Designing a minibinder against a putative pterin-4-alpha-carbinolamine dehydratase

An isoleucine on a strand of the target meets the starting binder in two ways: its backbone hydrogen-bonds to one binder strand, while an aromatic ring from another rests against it. The target is a putative bacterial pterin-4-alpha-carbinolamine dehydratase, and the minibinder has 76 residues. Structures and outcomes alike are computed: a prediction, not an assay, decides how each variant ranks.

Target sequence: MGGFSEQHCEACNGDAPRVTGAEKQALSEEVPSWGILKVGGKEQLCKEFKFKNFVEALAFTNKVGELAEAENHHPAILVEYGKVTVSWWTHVIGGLHKNDFIMAARTDSAYR

Starting binder sequence: DNDRILVNERRDGFRLTVIYDGRSLVFDVRYDDRRNRRDGNRLIAIKRFRGRRGERRYAVFIFDFRRDDFDAEIRR

In silico complex, binder last:
């Protein structure tokens, strides 16, 4: 099996179930540096990335944006001096889908 | 402004990353910790910490085993 970061997002409709239980735990182990938080009762994957300056933070932000466009799955990105916070979730189901974990892994790869 | 709690489920419990006033604090919540409170199908853990000005705060974590769902918030 190729790395998790090499997988691509699949189409997701509003009837797709949220990731829970053992599946969520297994997927989280593929992206162990990402945490889950709830915003408005809905789960999101979240990670902070550190940089030495704003220029590098902005460059990384643009890489994540390009990835999002290529996969047609989009995150929230907050860029600050020396730090970028990236959050993934699937709006149409109001929570986490396998796609979110794939994008988290690909985001990690873009950081390297 | 961006105070929050990130939650990671682990085999023996949870890891809480508390982001408060620009700082990050890590707490482990183990299923077998006798300091946890149990209320029916819920596990309740409260972790006390202090902010930069000495203000007392609490990271309150609740996990519902039936719903496989958590709530986490920072309280005074």
């Amino acid at each position: 099996m190729g790395g998790f970061s090499e997988q691509h997002c699949e189409a997701c409709n509003g009837d797709a179930p949220r990731v829970t239980g053992a599946e969520k735990q297994a997927l989280s182990e593929e992206v162990p540096s990402w945490g889950i938080l709830k915003v408005g009762g809905k789960e999101q994957l979240c990670k902070e990335f550190k940089f030495k300056n704003f220029v590098e933070a902005l460059a990384f932000t643009n890489k994540v944006g390009e990835l999002a466009e290529a996969e047609n799955h989009h995150p929230a990105i907050l860029v600050e001096y020396g730090k970028v916070t990236v959050s993934w979730w699937t709006h149409v189901i109001g929570g986490l889908h396998k796609n979110d974990f794939i994008m988290a892994a690909r985001t990690d790869s873009a950081y390297r | 402004d961006n105070d929050r709690i990130l939650v990671n489920e682990r085999r023996d419990g949870f890891r809480l990353t508390v982001i408060y006033d620009g700082r990050s604090l890590v707490f482990d919540v183990r299923y077998d910790d006798r300091r946890n409170r149990r209320d029916g199908n819920r596990l309740i853990a409260i972790k006390r910490f202090r902010g930069r000005r000495g203000e007392r705060r609490y990271a309150v974590f609740i996990f519902d085993f039936r719903r496989d769902d958590f709530d986490a918030e920072i309280r005074r």

That isoleucine is target Ile36. On the binder's first strand, Val7 pairs with its backbone, Asn8 hydrogen-bonds to the backbone of target Trp34, Leu6 lies against target Gly35, Leu37 and Cys46, and Arg4 forms a salt bridge with target Glu48. On the binder's sixth strand, Phe70 covers target Ile36, Leu37 and Lys38, Asp69 and Asp71 pair with the charge of that lysine, and Asp68 hydrogen-bonds to the backbone of target Gly21. Each variant is made from and compared with the template, meaning the best design so far.

Arg11 to Trp, in a binder loop, ranks far worse. The arginine only grazes target Gln25, yet with tryptophan the binder has no reliable predicted placement. So slight a contact does not explain the drop, though a bulky ring may suit this polar spot poorly.

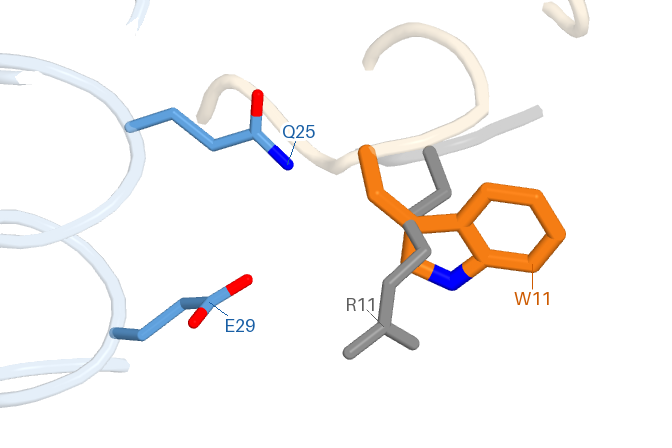
Binder Arg11 to Trp beside target Gln25 and Glu29, with the old side chain in gray, the new one in orange and target residues in blue. Throughout, dashed lines are the polar contacts of just the one model drawn; a bond that most other predictions lack is treated as absent in the text.

Glu9 to Tyr, on the first strand, is expected to enhance affinity greatly. The glutamate has no lasting partner, whereas the tyrosine lies against target Lys24, Gln25 and Ile36 and hydrogen-bonds to Lys24. Its ring probably fills space between the target's helix and strand, burying nonpolar surface while keeping a polar tip. Binder Asn8 also gains a hydrogen bond to the backbone of target Pro32, and binder Leu6 leaves target Cys46. This variant becomes the template.

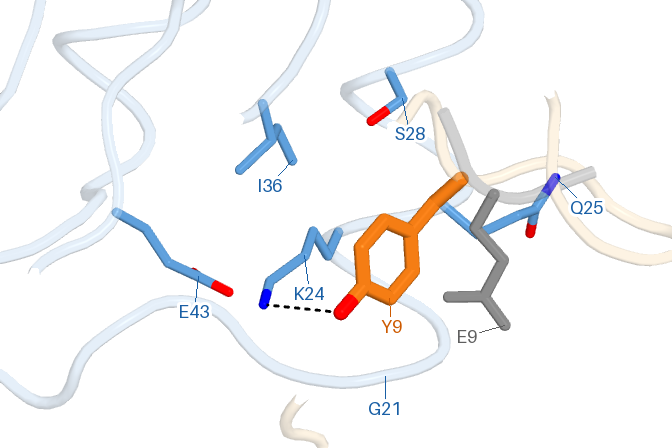
Binder Glu9 to Tyr among target Gly21, Lys24, Gln25, Ser28, Ile36 and Glu43.

Asp1 to Thr with Ile5 to Phe ranks worse. Binder position 1, at the chain's tip, makes no steady contact in either form, and position 5 on the first strand only brushes target Ile36 and Leu37 before and after. The contacts offer no explanation, and neither mutation is kept.

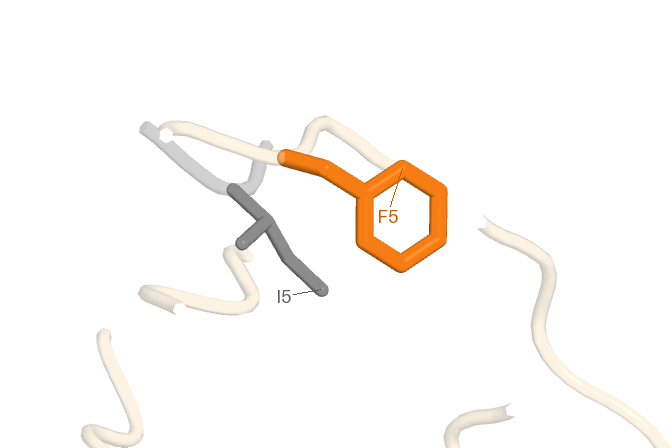
Binder Ile5 to Phe, with no target residue near enough to draw.

On the sixth strand, Asp68 to Thr is expected to reduce affinity. The aspartate touches target Thr20 and hydrogen-bonds to the backbone of Gly21, while the threonine merely rests against Gly21. Binder Leu6 also loses target Gly35. A carboxylate suits the exposed backbone amides at the start of a helix, which may be why the aspartate is preferred.

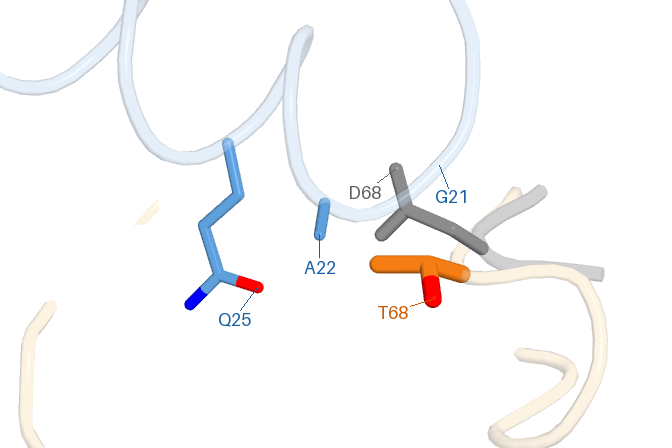
Binder Asp68 to Thr near target Gly21, Ala22 and Gln25, with the old binder laid onto the new pose.

Asp1 to Glu with Ile19 to Met leaves the ranking about the same. Position 1 still has no steady partner. On the binder's second strand, the methionine settles against target Glu48, which the isoleucine hardly reaches. An added contact need not bring a predicted gain, and the template stays as it is.

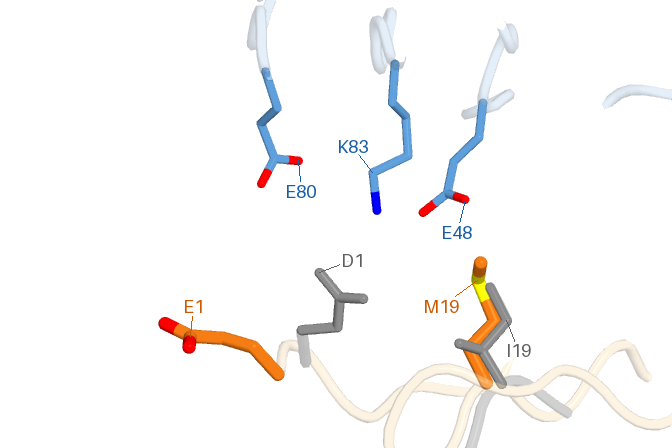
Binder Asp1 to Glu and Ile19 to Met, with target Glu48, Glu80 and Lys83.

The variant combining Arg4 to Tyr and Phe70 to Ile ranks worse. Tyr4 touches target Leu37 and replaces the salt bridge to Glu48 with a hydrogen bond. Ile70 keeps the backbone hydrogen bond to target Lys38 and the contact with Ile36, but leans on Glu43 instead of Lys38. Binder Leu6 regains target Cys46. The lost charge pair, the lost ring or both could be responsible.

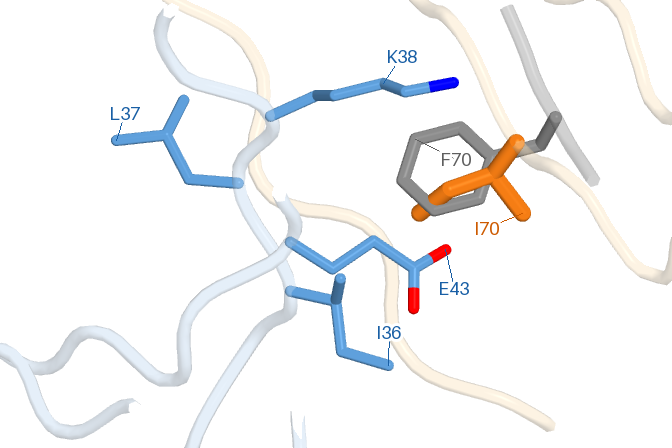
Binder Phe70 to Ile beside target Ile36, Leu37, Lys38 and Glu43.

Leu6 to Ser together with Tyr9 to Glu ranks far worse. In the template, the leucine covers target Gly35 and Leu37 and the tyrosine spans Lys24, Gln25 and Ile36. Without them, no dependable complex is predicted. Undoing the earlier gain at position 9 probably accounts for much of this, but the serine's share is unknown.

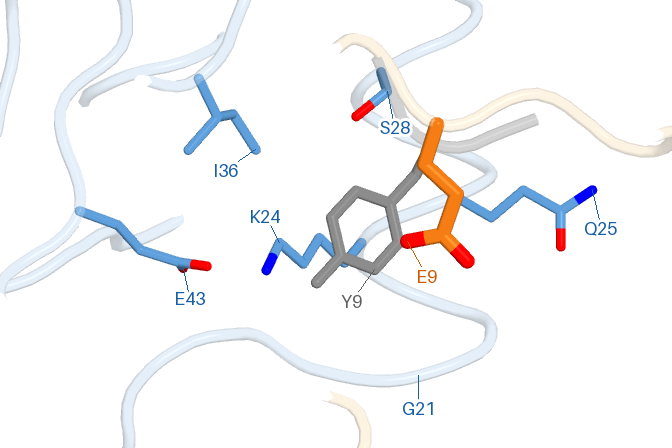
Binder Tyr9 to Glu among target Gly21, Lys24, Gln25, Ser28, Ile36 and Glu43.

Val7 to Leu with Phe70 to Ala is expected to reduce affinity. Both positions keep their backbone hydrogen bonds, to target Ile36 and Lys38 respectively, but alanine is too short to pack against those residues as the ring does. That loss is the likelier cause, although the leucine is not tested alone.

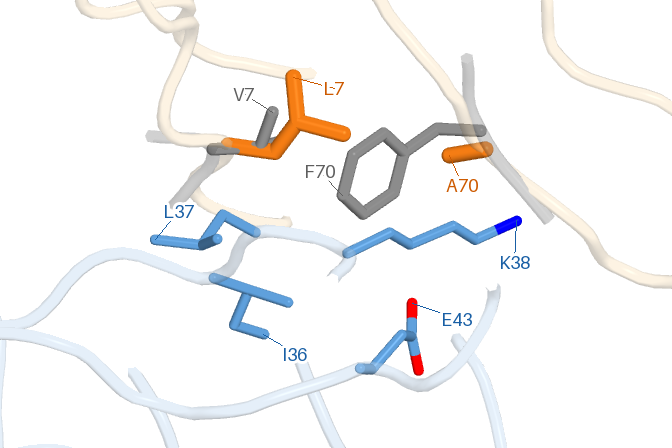
Binder Phe70 to Ala and Val7 to Leu, with target Ile36, Leu37, Lys38 and Glu43.

With Ile5 to Gln and Asn8 to Lys, the design ranks far worse. Ile5 only skims target Ile36 and Leu37, whereas Asn8 hydrogen-bonds to the backbone of target Pro32 and Trp34. The variant cannot be placed on the target with confidence. A long, charged lysine may be unable to reproduce the short amide's bonds, and glutamine may also favor the strand less than isoleucine does.

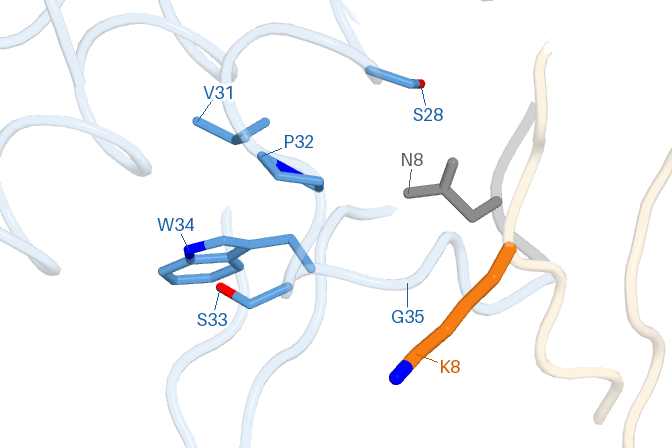
Binder Asn8 to Lys near target Ser28, Val31, Pro32, Ser33, Trp34 and Gly35.

Leu16 to Ile with Phe70 to Trp ranks better. Position 16, on the second strand, has no steady target contact either way. The tryptophan preserves the phenylalanine's contacts with target Ile36 and Lys38, reaches Leu37 and hydrogen-bonds to Glu43. Its larger ring and hydrogen-bond donor plausibly explain the gain, though the mutations are not separated. Binder Tyr9 also gains a hydrogen bond to target Glu43, and binder Asp71 a salt bridge to Lys38, while binder Asn8 lets go of target Pro32. Both mutations join Tyr9 in the template.

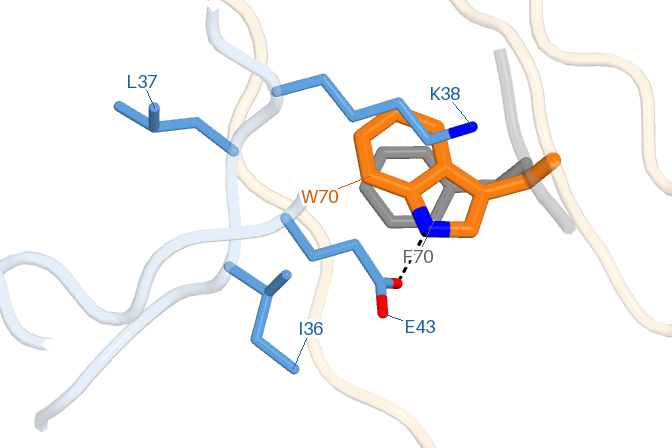
Binder Phe70 to Trp beside target Ile36, Leu37, Lys38 and Glu43.

Leu6 to Val with Asp69 to Glu is expected to reduce affinity sharply. Valine still covers target Gly35 and Leu37. Asp69 pairs with target Lys38 despite the like charge of nearby Glu43, but the longer glutamate loses that bridge and just grazes Thr20. Binder Tyr9 also loses contacts with target Gly21 and Glu43. The acid's reach may matter as much as its charge, though the valine could contribute.

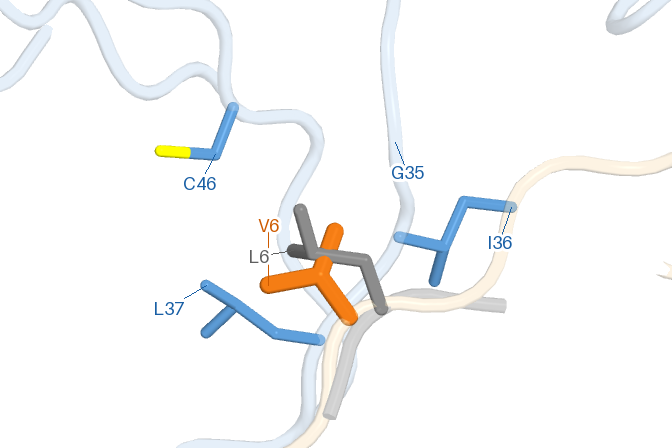
Binder Leu6 to Val beside target Gly35, Ile36, Leu37 and Cys46.

Pairing Arg4 to Lys with Ile5 to Phe gives a variant that ranks far worse. Lysine keeps the positive charge but not the salt bridge to target Glu48, and Phe5 remains marginal, brushing Ile36, Leu37 and Lys38. Binder Tyr9 slips off target Gly21 and binder Trp70 off Ile36, while binder Asp68 picks up Thr20. Arginine's broad, forked tip may hold the carboxylate better, but Phe5 also appears in an earlier poorer variant and may share the blame.

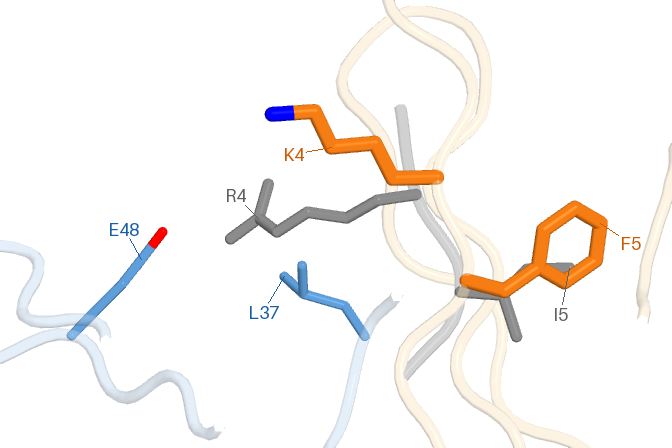
Binder Ile5 to Phe and Arg4 to Lys, with target Leu37 and Glu48.

Leu6 to Gln is expected to leave affinity essentially unchanged. Glutamine gives up target Gly35 but still lies against Leu37, presumably through its nonpolar stem. The position thus tolerates a polar residue of similar size. The template keeps leucine.

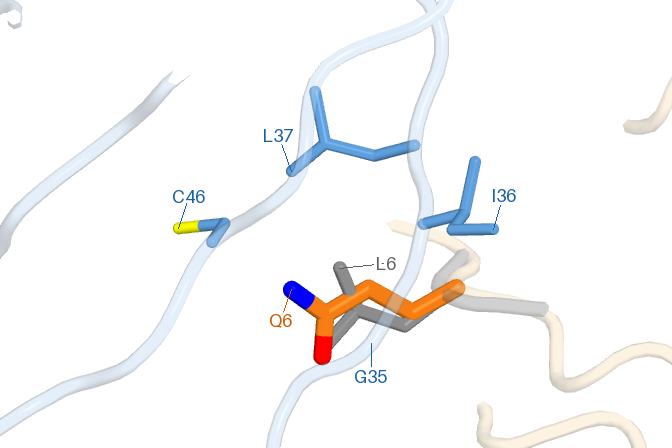
Binder Leu6 to Gln beside target Gly35, Ile36, Leu37 and Cys46.

Asp28 to Tyr, on the third strand, with Arg37 to Tyr, in a loop, ranks better. Neither binder position has a steady target contact before or after. Elsewhere, binder Arg11 gains a salt bridge to target Glu29, and binder Tyr9 loses its hydrogen bond to Glu43. The benefit seems indirect, perhaps a small adjustment of the binder's fold, and cannot be assigned to either mutation. Both enter the template.

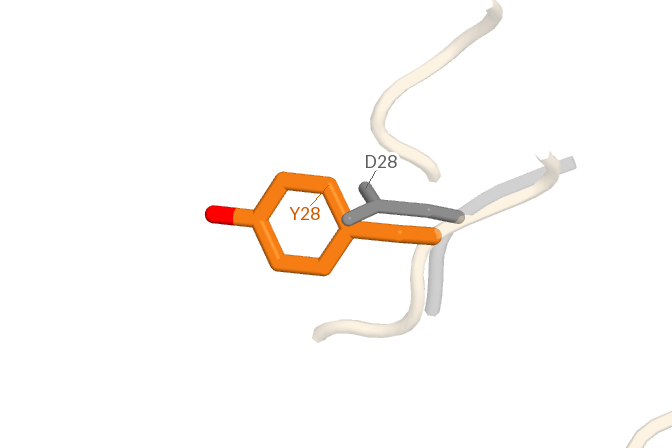
Binder Asp28 to Tyr, with no target residue near enough to draw.

Tyr9 to Pro ranks worse. Proline still touches target Lys24, Gln25 and Ile36 and adds Ser28, but loses Gly21 and the hydrogen bond to Lys24. The bridge from binder Arg11 to target Glu29 also goes. A small nonpolar ring apparently does only part of the tyrosine's job.

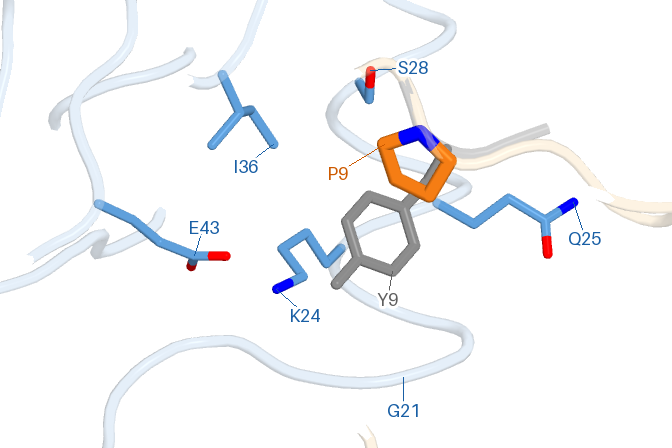
Binder Tyr9 to Pro among target Gly21, Lys24, Gln25, Ser28, Ile36 and Glu43.

Tyr9 to Glu, on its own, is expected to reduce affinity greatly. In place of the tyrosine's broad contact, glutamate only grazes target Gln25. Binder Arg11, Asp68 and Trp70 lose their polar links to target Glu29, Gly21 and Glu43 respectively, and new packing by binder Arg4 and Leu6 around target Cys46 does not compensate. This suggests that the tyrosine helps seat the rest of the interface.

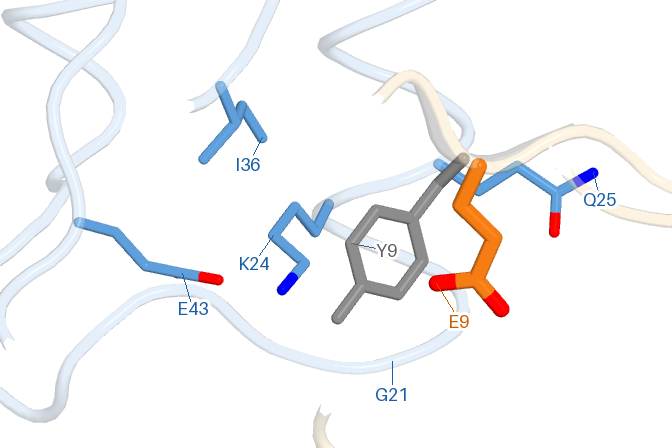
Binder Tyr9 to Glu among target Gly21, Lys24, Gln25, Ile36 and Glu43.

The best design overall carries Glu9 to Tyr, Leu16 to Ile, Asp28 to Tyr, Arg37 to Tyr and Phe70 to Trp. It ranks far better than the start, and its interface is predicted with confidence.

Final binder sequence: DNDRILVNYRRDGFRITVIYDGRSLVFYVRYDDRRNYRDGNRLIAIKRFRGRRGERRYAVFIFDFRRDDWDAEIRR

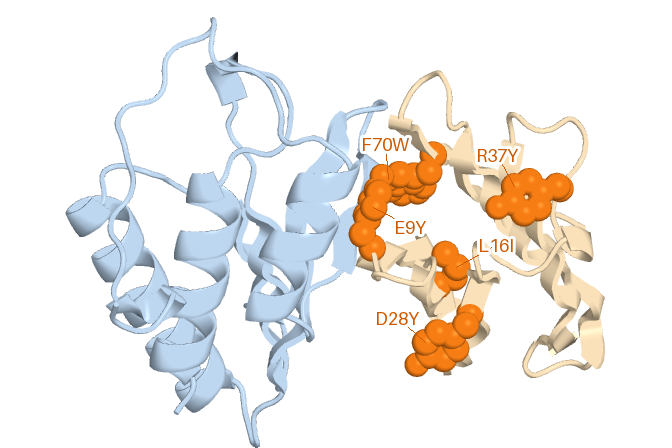
The whole final complex, with the target in pale blue, the binder in pale orange and side chains that differ from the start as orange spheres.

Against this target, the predictions favor a binder that pairs with the backbone of target Ile36 through position 7 and sets aromatic rings around that residue. The clearest preference is tyrosine at binder position 9, against target Lys24, Gln25 and Ile36, where proline ranks worse and glutamate far worse. At position 70, tryptophan covers target Ile36 to Lys38 and hydrogen-bonds to Glu43, while variants with isoleucine or alanine fall behind, though all of these come with a second mutation.

Around the rings, the predictions favor aspartate over threonine at binder position 68, by target Gly21, and arginine over tryptophan at 11, by target Glu29. Paired mutations suggest, less firmly, keeping binder Arg4 for target Glu48, Asn8 for the backbone of Trp34, Asp69 for Lys38, and isoleucine at position 5. Even swaps that preserve charge at 4 and 69 look risky. Binder position 6 accepts leucine or glutamine against target Leu37, while the shorter serine and valine appear only in variants that rank far worse.